User: The target is a bacterial DUF1844 domain-containing protein.

Target sequence: MSDKTDPAMLPEVTFSTFVLSLASSALVHLGEVPNPETGSVACNEVLARNAIDVLTMLDDKTRNGLTPEESKLIRDVLYELRMKFVARS

Starting minibinder: DEKKEIKKELKVLDKLEKTVDDYEENNKGSTTDKILVYAFIFIIIKILKKSDDDKDDKKIVFEMIVALLNSDDQIKDMKKIIKIVKKFLKKKQ

The two are predicted to dock like this:
């Protein structure tokens, strides 16, 4: 067990957790998980595209500045989200 | 009011449970699992913050969420958390 025992804490803020946070928002807008604000499962193509575009911009701006793990994560995240986006059509 | 809000929260948990089941069947052990875990945590925390209930119950769930981040079987642990949160909500009906 690590030193992450703070009972009220959200995940530690790192590049990787920020990427996963944005990807989680994309899942909501892709209709993959319930929206915690509305309680409904609904696809919003515009907002899903926006979340993917934010991640795309982040990947582009951080090229060559990431650890191998960070680079793999954002690239794998983008692949999965783009596949889910295309599949909903 | 409070009774209606609990019903809505139970429906969200039912939908979330279905999502976790679908991921177990279709999207094993990948980056998709990591994304789901973060979405799951956010949804559970949102439900617990709306709930005006026993802080011992909330503490149990928060501790399970912390353990989830380092779990060897995150899918199984997500299902356990859903069952526990449902139990706490049903206790208030």
């Amino acid at each position: 067990m690590s030193d992450k025992t703070d009972p009220a804490m959200l995940p530690e803020v790192t590049f990787s957790t920020f990427v996963l946070s944005l990807a989680s928002s994309a899942l909501v807008h892709l209709g993959e998980v319930p929206n915690p604000e509305t309680g409904s499962v609904a696809c919003n193509e515009v907002l899903a595209r926006n979340a993917i575009d934010v991640l795309t911009m982040l990947d582009d701006k951080t090229r060559n500045g990431l650890t191998p793990e960070e680079s793999k994560l954002i690239r794998d995240v983008l692949y999965e989200l783009r596949m889910k986006f295309v599949a909903r059509s | 009011d409070e009774k209606k809000e609990i019903k809505k929260e139970l429906k969200v948990l039912d939908k979330l449970e279905k999502t976790v089941d679908d991921y177990e069947e279709n999207n094993k052990g990948s980056t998709t699992d990591k994304i789901l875990v973060y979405a799951f945590i956010f949804i559970i925390i949102k439900i617990l913050k709306k709930s005006d209930d026993d802080k011992d119950d909330k503490k149990i769930v928060f501790e399970m969420i912390v353990a989830l981040l380092n779990s060897d079987d995150q899918i199984k642990d997500m299902k356990k958390i859903i069952k526990i949160v449902k139990k706490f909500l049903k206790k208030k009906q």

Expert: All structures and effects on binding discussed here are computed by a model, not measured.

User: What does Leu36Asn do to the binder?

Expert: Leu36, on the binder's second helix, only grazes target Leu27 and Val33. The variant ranks far worse, so the starting design remains the current lead. The model cannot place it reliably on the target. So little contact hardly explains the drop; leucine may instead support the binder's own fold in a way polar asparagine cannot.

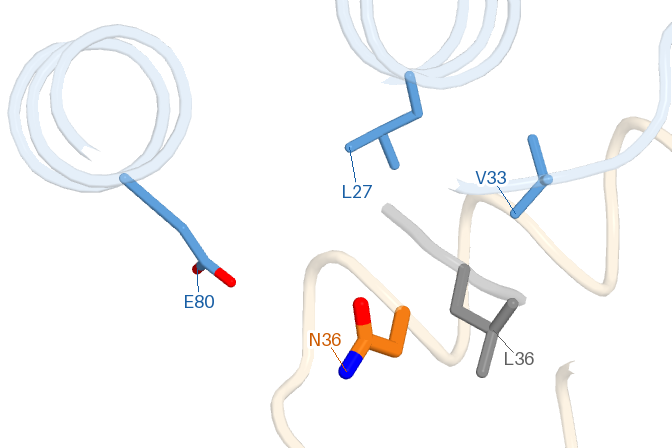
Leu36Asn is shown with the old side chain gray, the new one orange, and target Leu27, Val33 and Glu80 blue. Throughout, dashed lines are the polar contacts of just the one model drawn; the discussion ignores those that don't recur across predictions.

User: What about Ile35Val?

Expert: Ile35, also on helix 2, rests against target Ala23, Leu27 and Val77. This change is expected to hurt and is dropped. No dependable binding position emerges, perhaps because valine, one carbon smaller, underfills that hydrophobic patch.

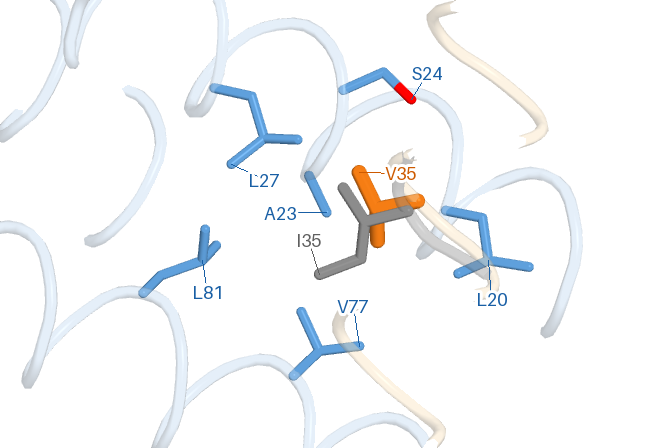
Ile35Val is overlaid on the earlier design's pose, near target Ala23, Leu27 and Val77.

User: How does Tyr23Phe fare?

Expert: Tyr23, on helix 1, lightly brushes target Leu27, Glu32 and Lys84. The ranking is about the same, and tyrosine stays. Phenylalanine makes no lasting target contact, and binder Thr19 loses its hydrogen bond to the backbone of target Glu32. The tyrosine hydroxyl seems to contribute little in this design.

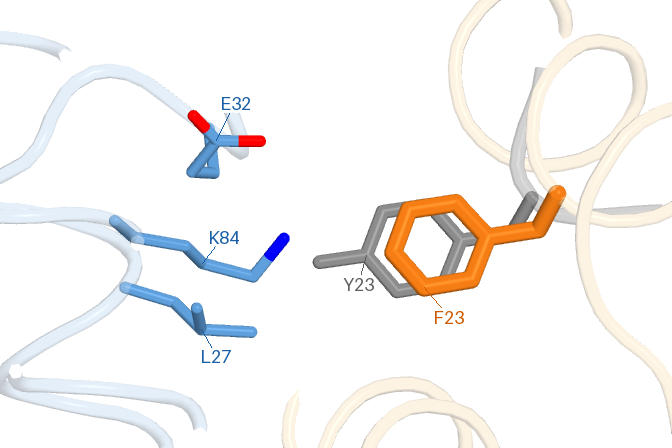
Tyr23Phe appears beside target Leu27, Glu32 and Lys84.

User: And Phe62Gln?

Expert: Phe62 sits on helix 3, without consistent target contact. The variant is predicted to bind better and becomes the current lead. Gln62 lies against target Met9, in a loop-flanked stretch near the N-terminus. Removing the bulky ring may let that stretch settle against the binder.

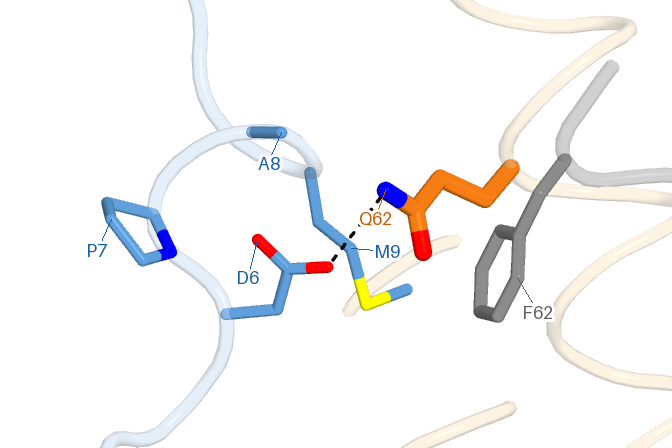
Phe62Gln is drawn with target Asp6, Pro7, Ala8 and Met9.

User: What happens with Ala39Lys?

Expert: Ala39, on helix 2, nestles against target Ser24 and Val33. Predicted binding is much worse, so alanine is retained. The model finds no convincing arrangement of the complex. A long, charged side chain probably cannot fit a space suited to a methyl group.

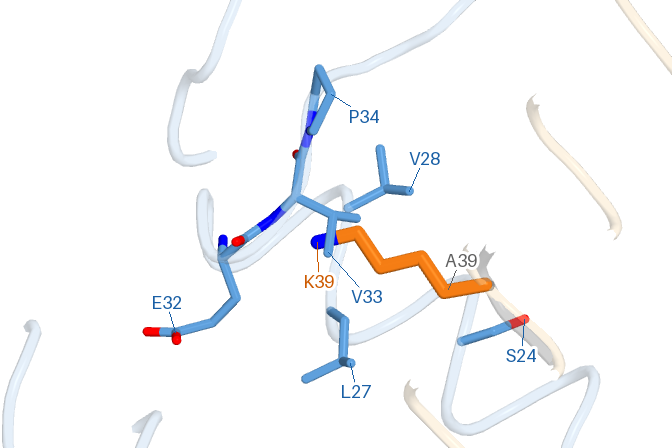
Ala39Lys is superimposed on the earlier design's pose, near target Ser24, Leu27 and Val33.

User: What does Ile35Lys give?

Expert: Ile35 covers the nonpolar patch of target Ala23, Leu27 and Val77. Lysine ranks far worse and is discarded. The binder's placement becomes uncertain, plausibly because burying a charge among these side chains is costly.

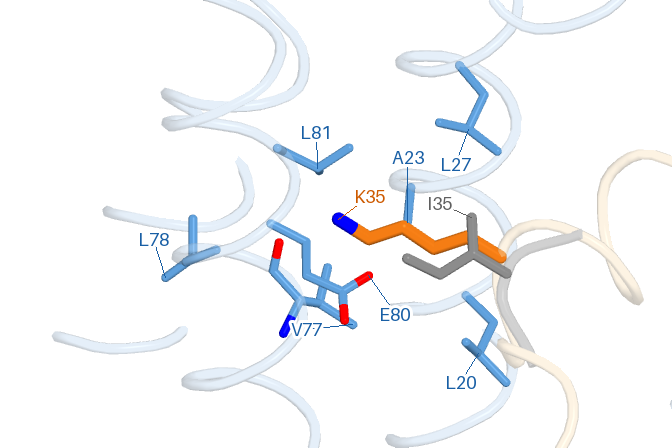
Ile35Lys is laid onto the earlier design's pose, among target Ala23, Leu27, Val77 and Leu81.

User: How about Leu36Ile?

Expert: Leu36 has only glancing contact with target Leu27 and Val33. This step is predicted to be neutral, leaving the current lead in place. Ile36 leans on target Leu27, and binder Tyr23 gains hydrogen bonds to target Glu32 and Lys84. Set beside the asparagine result, this suggests that hydrophobic character matters more here than exact shape.

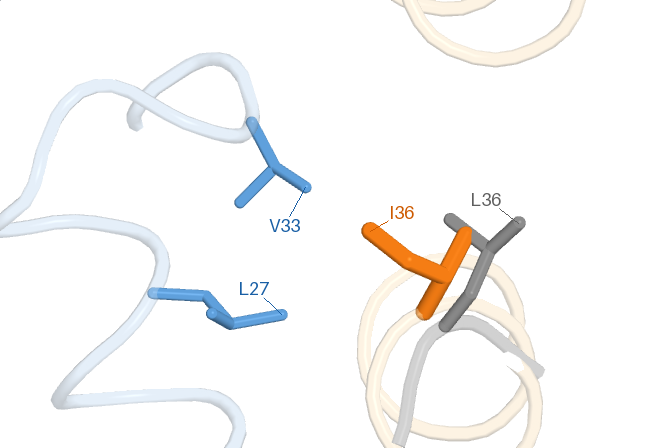
Leu36Ile is shown next to target Leu27 and Val33.

User: What is the effect of Gln62Ala?

Expert: Gln62 touches target Met9. Alanine ranks about level with it, so glutamine carries forward. Ala62 also meets Met9, and binder Phe42 picks up contact with target Ser21. The earlier gain at position 62 therefore probably owes more to losing phenylalanine than to adding an amide.

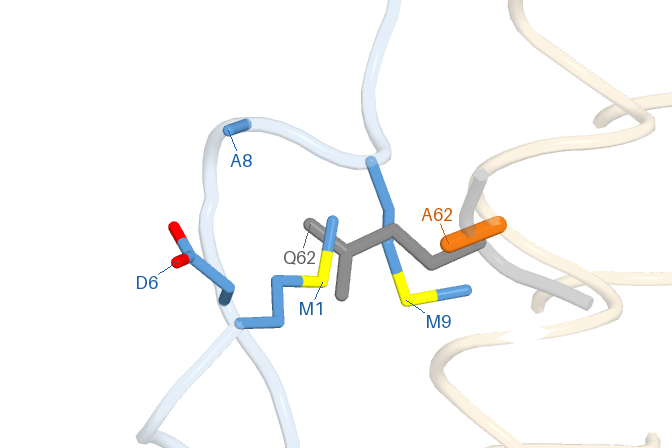
Gln62Ala appears with target Met1, Asp6, Ala8 and Met9.

User: What about Asp22Lys + Lys46Ser?

Expert: Asp22, on helix 1, has no regular target partner. Lys46, on helix 2, lies against target Pro36 and Glu37 and forms a salt bridge with the latter. Together the changes are expected to help, and both enter the current lead.

Lys22 likewise finds no partner. Ser46 gives up the salt bridge but still touches Pro36 and hydrogen-bonds to its backbone. Binder Tyr23 also bonds to target Glu32, and binder Phe42 meets target Ser21. A short polar side chain may suit this target loop, though neither change can be credited alone.

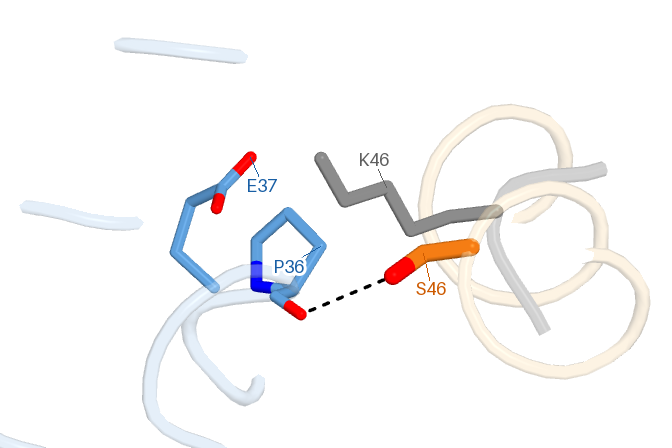
Lys46Ser is drawn beside target Pro36 and Glu37.

User: How does Val12Thr do?

Expert: Val12, on helix 1, sits against Pro34 and Gly39 of that target loop. Threonine ranks better and is kept. It touches the same residues, while binder Thr19 gains contact with target Val33 and binder Tyr23 a hydrogen bond to target Lys84. A similarly shaped but more polar side chain may suit the loop, although its own contacts do not explain the gain.

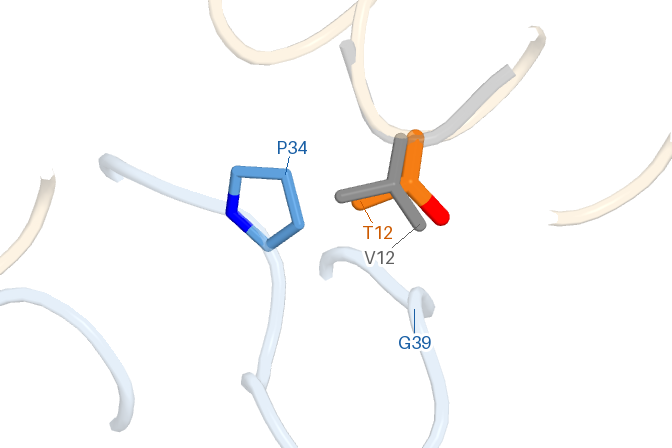
Val12Thr is shown with target Pro34 and Gly39.

User: And Tyr38Met?

Expert: Tyr38, on helix 2, contacts target Pro11, Thr17 and Leu20. The model predicts better binding, making this variant the current lead. Met38 keeps those partners and adds target Ser21 and Ser24, though binder Thr19 loses touch with target Val33. Flexible methionine probably follows the target helix more closely than a rigid ring can.

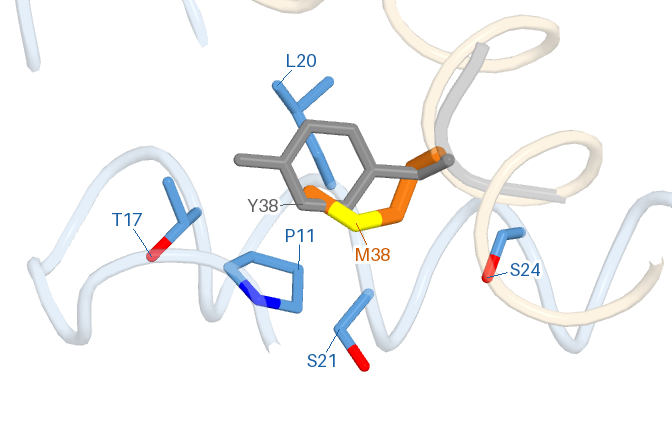
Tyr38Met appears among target Pro11, Thr17, Leu20, Ser21 and Ser24.

User: What does Glu24Asp do?

Expert: Glu24, on helix 1, makes no sustained contact with the target. The ranking hardly moves, and the change is not adopted. Asp24 is equally unengaged, which likely explains the result. Binder Lys49 newly touches and hydrogen-bonds to target Thr5, without evident benefit.

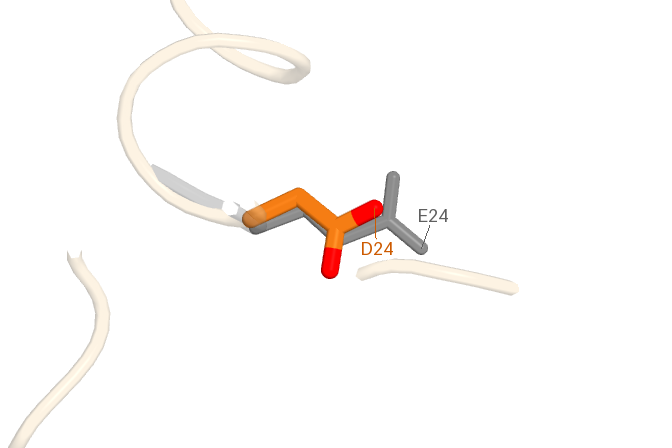
Glu24Asp is shown with no target residue close enough to draw.

User: How about Lys8Glu + Thr19Tyr?

Expert: Both helix 1 residues hydrogen-bond to the target loop's backbone, Lys8 at Thr38 and Thr19 at Glu32. The pair is expected to hurt badly, and neither change is kept.

Both bonds disappear. Glu8 has no stable contact, while Tyr19 lies across target Glu32, Pro34 and Val41. Binder Tyr23 also loses its bond to target Lys84, and binder Ala39 its contact with target Val33. Glutamate cannot donate a hydrogen bond as lysine does, and the large ring may displace the loop, but this step cannot separate the two effects.

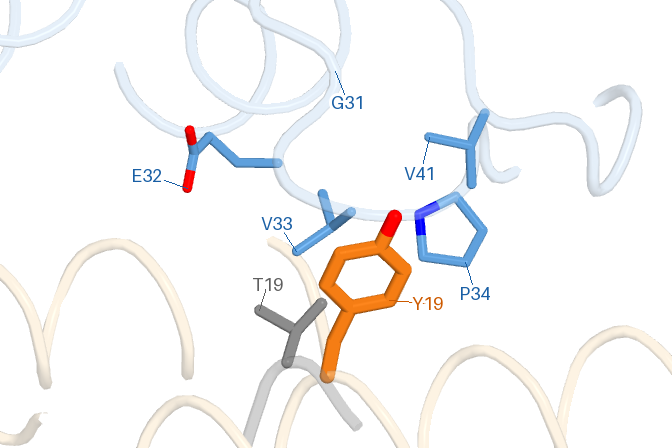
Thr19Tyr is drawn near target Glu32, Val33, Pro34 and Val41.

User: What happens with Phe42His?

Expert: Phe42, on helix 2, rests on target Ser21. Predicted binding is essentially unchanged, so phenylalanine stays. Histidine only skims target Ser21, Ser24 and Pro36, suggesting that close packing here is not crucial.

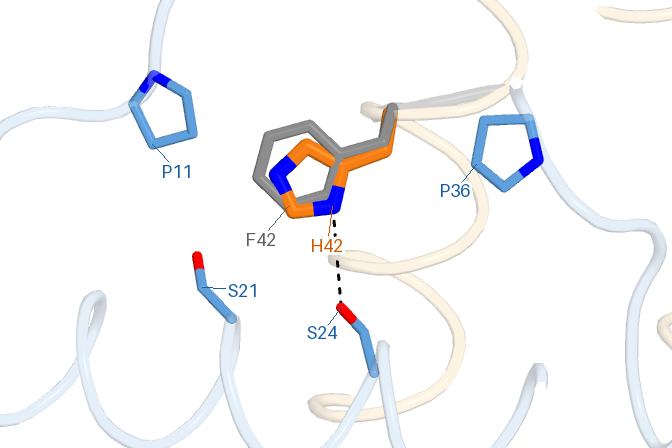
Phe42His appears with target Pro11, Ser21, Ser24 and Pro36.

User: And Thr32Met?

Expert: Thr32, early in helix 2, hydrogen-bonds to target Glu80. The variant ranks about even with the current lead and does not replace it. Met32 lies along target Leu27, Glu80 and Lys84. Binder Thr31 and Ile35 gain contact with target Glu80 and Leu81, respectively, while binder Tyr23 loses its bond to target Lys84. Added packing may simply offset the lost hydrogen bonds.

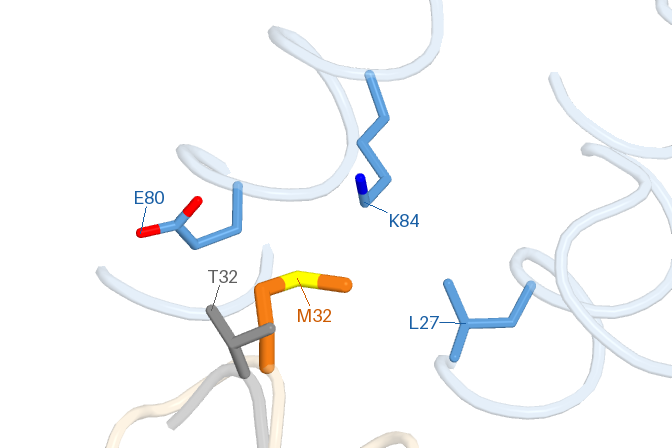
Thr32Met is shown beside target Leu27, Glu80 and Lys84.

User: What about Ile35Leu + Gln62Phe?

Expert: Ile35 fits against target Ala23, Leu27 and Val77, while Gln62 touches target Met9 and now hydrogen-bonds to target Asp6. This variant is predicted to bind far worse and is set aside. Its position is too uncertain to assign contacts. Leucine's different branching may fit poorly, and phenylalanine is already disfavored at position 62, so either or both could be responsible.

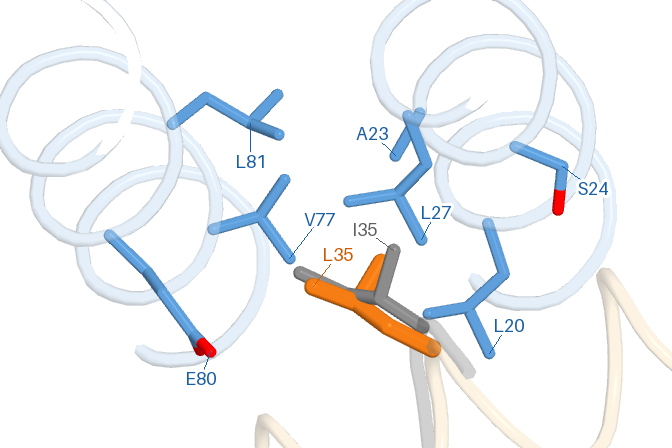
Ile35Leu is overlaid on the earlier design's pose, near target Ala23, Leu27 and Val77.

User: Which design ranks best overall?

Expert: The one carrying Val12Thr + Asp22Lys + Tyr38Met + Lys46Ser + Phe62Gln. It ranks far better than the start, and its interface is predicted with confidence.

Its sequence is: DEKKEIKKELKTLDKLEKTVDKYEENNKGSTTDKILVMAFIFIIISILKKSDDDKDDKKIVQEMIVALLNSDDQIKDMKKIIKIVKKFLKKKQ

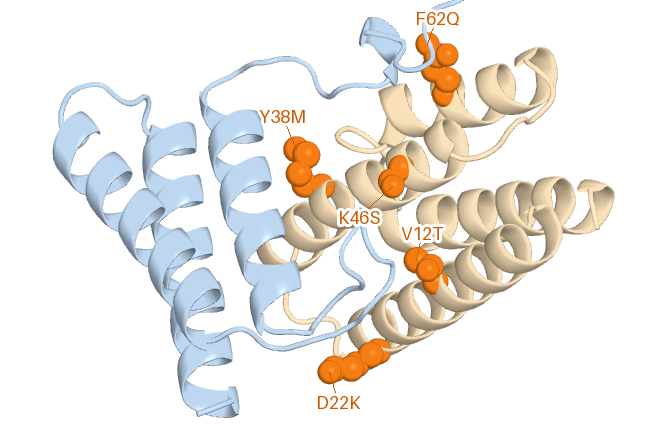
The whole final complex shows the target in pale blue and the binder in pale orange, with side chains that differ from the start as orange spheres.

User: What does this target want from a binder?

Expert: The predictions favor a closely fitted, largely hydrophobic face on binder helix 2. That means isoleucine at 35 against target Ala23, Leu27 and Val77, flexible methionine at 38 along the target helix from Thr17 to Ser24, and small alanine at 39 against target Ser24 and Val33. Either leucine or isoleucine serves at 36.

Along the target loop from Glu32 to Val41, they favor polar binder residues: threonine at 12, with Lys8, Lys15, Thr19 and Ser46 hydrogen-bonding to the loop's backbone. Ser46 is supported only together with Lys22, and Lys15 is never varied. Near target Met9, binder position 62 does better with glutamine or alanine than with phenylalanine.

The predictions argue against lysine at 35 or 39, valine at 35, asparagine at 36, and the pairs Lys8Glu + Thr19Tyr and Ile35Leu + Gln62Phe. Positions 23, 24, 32 and 42 tolerate the changes tried, and extra contacts alone do not guarantee better predicted binding.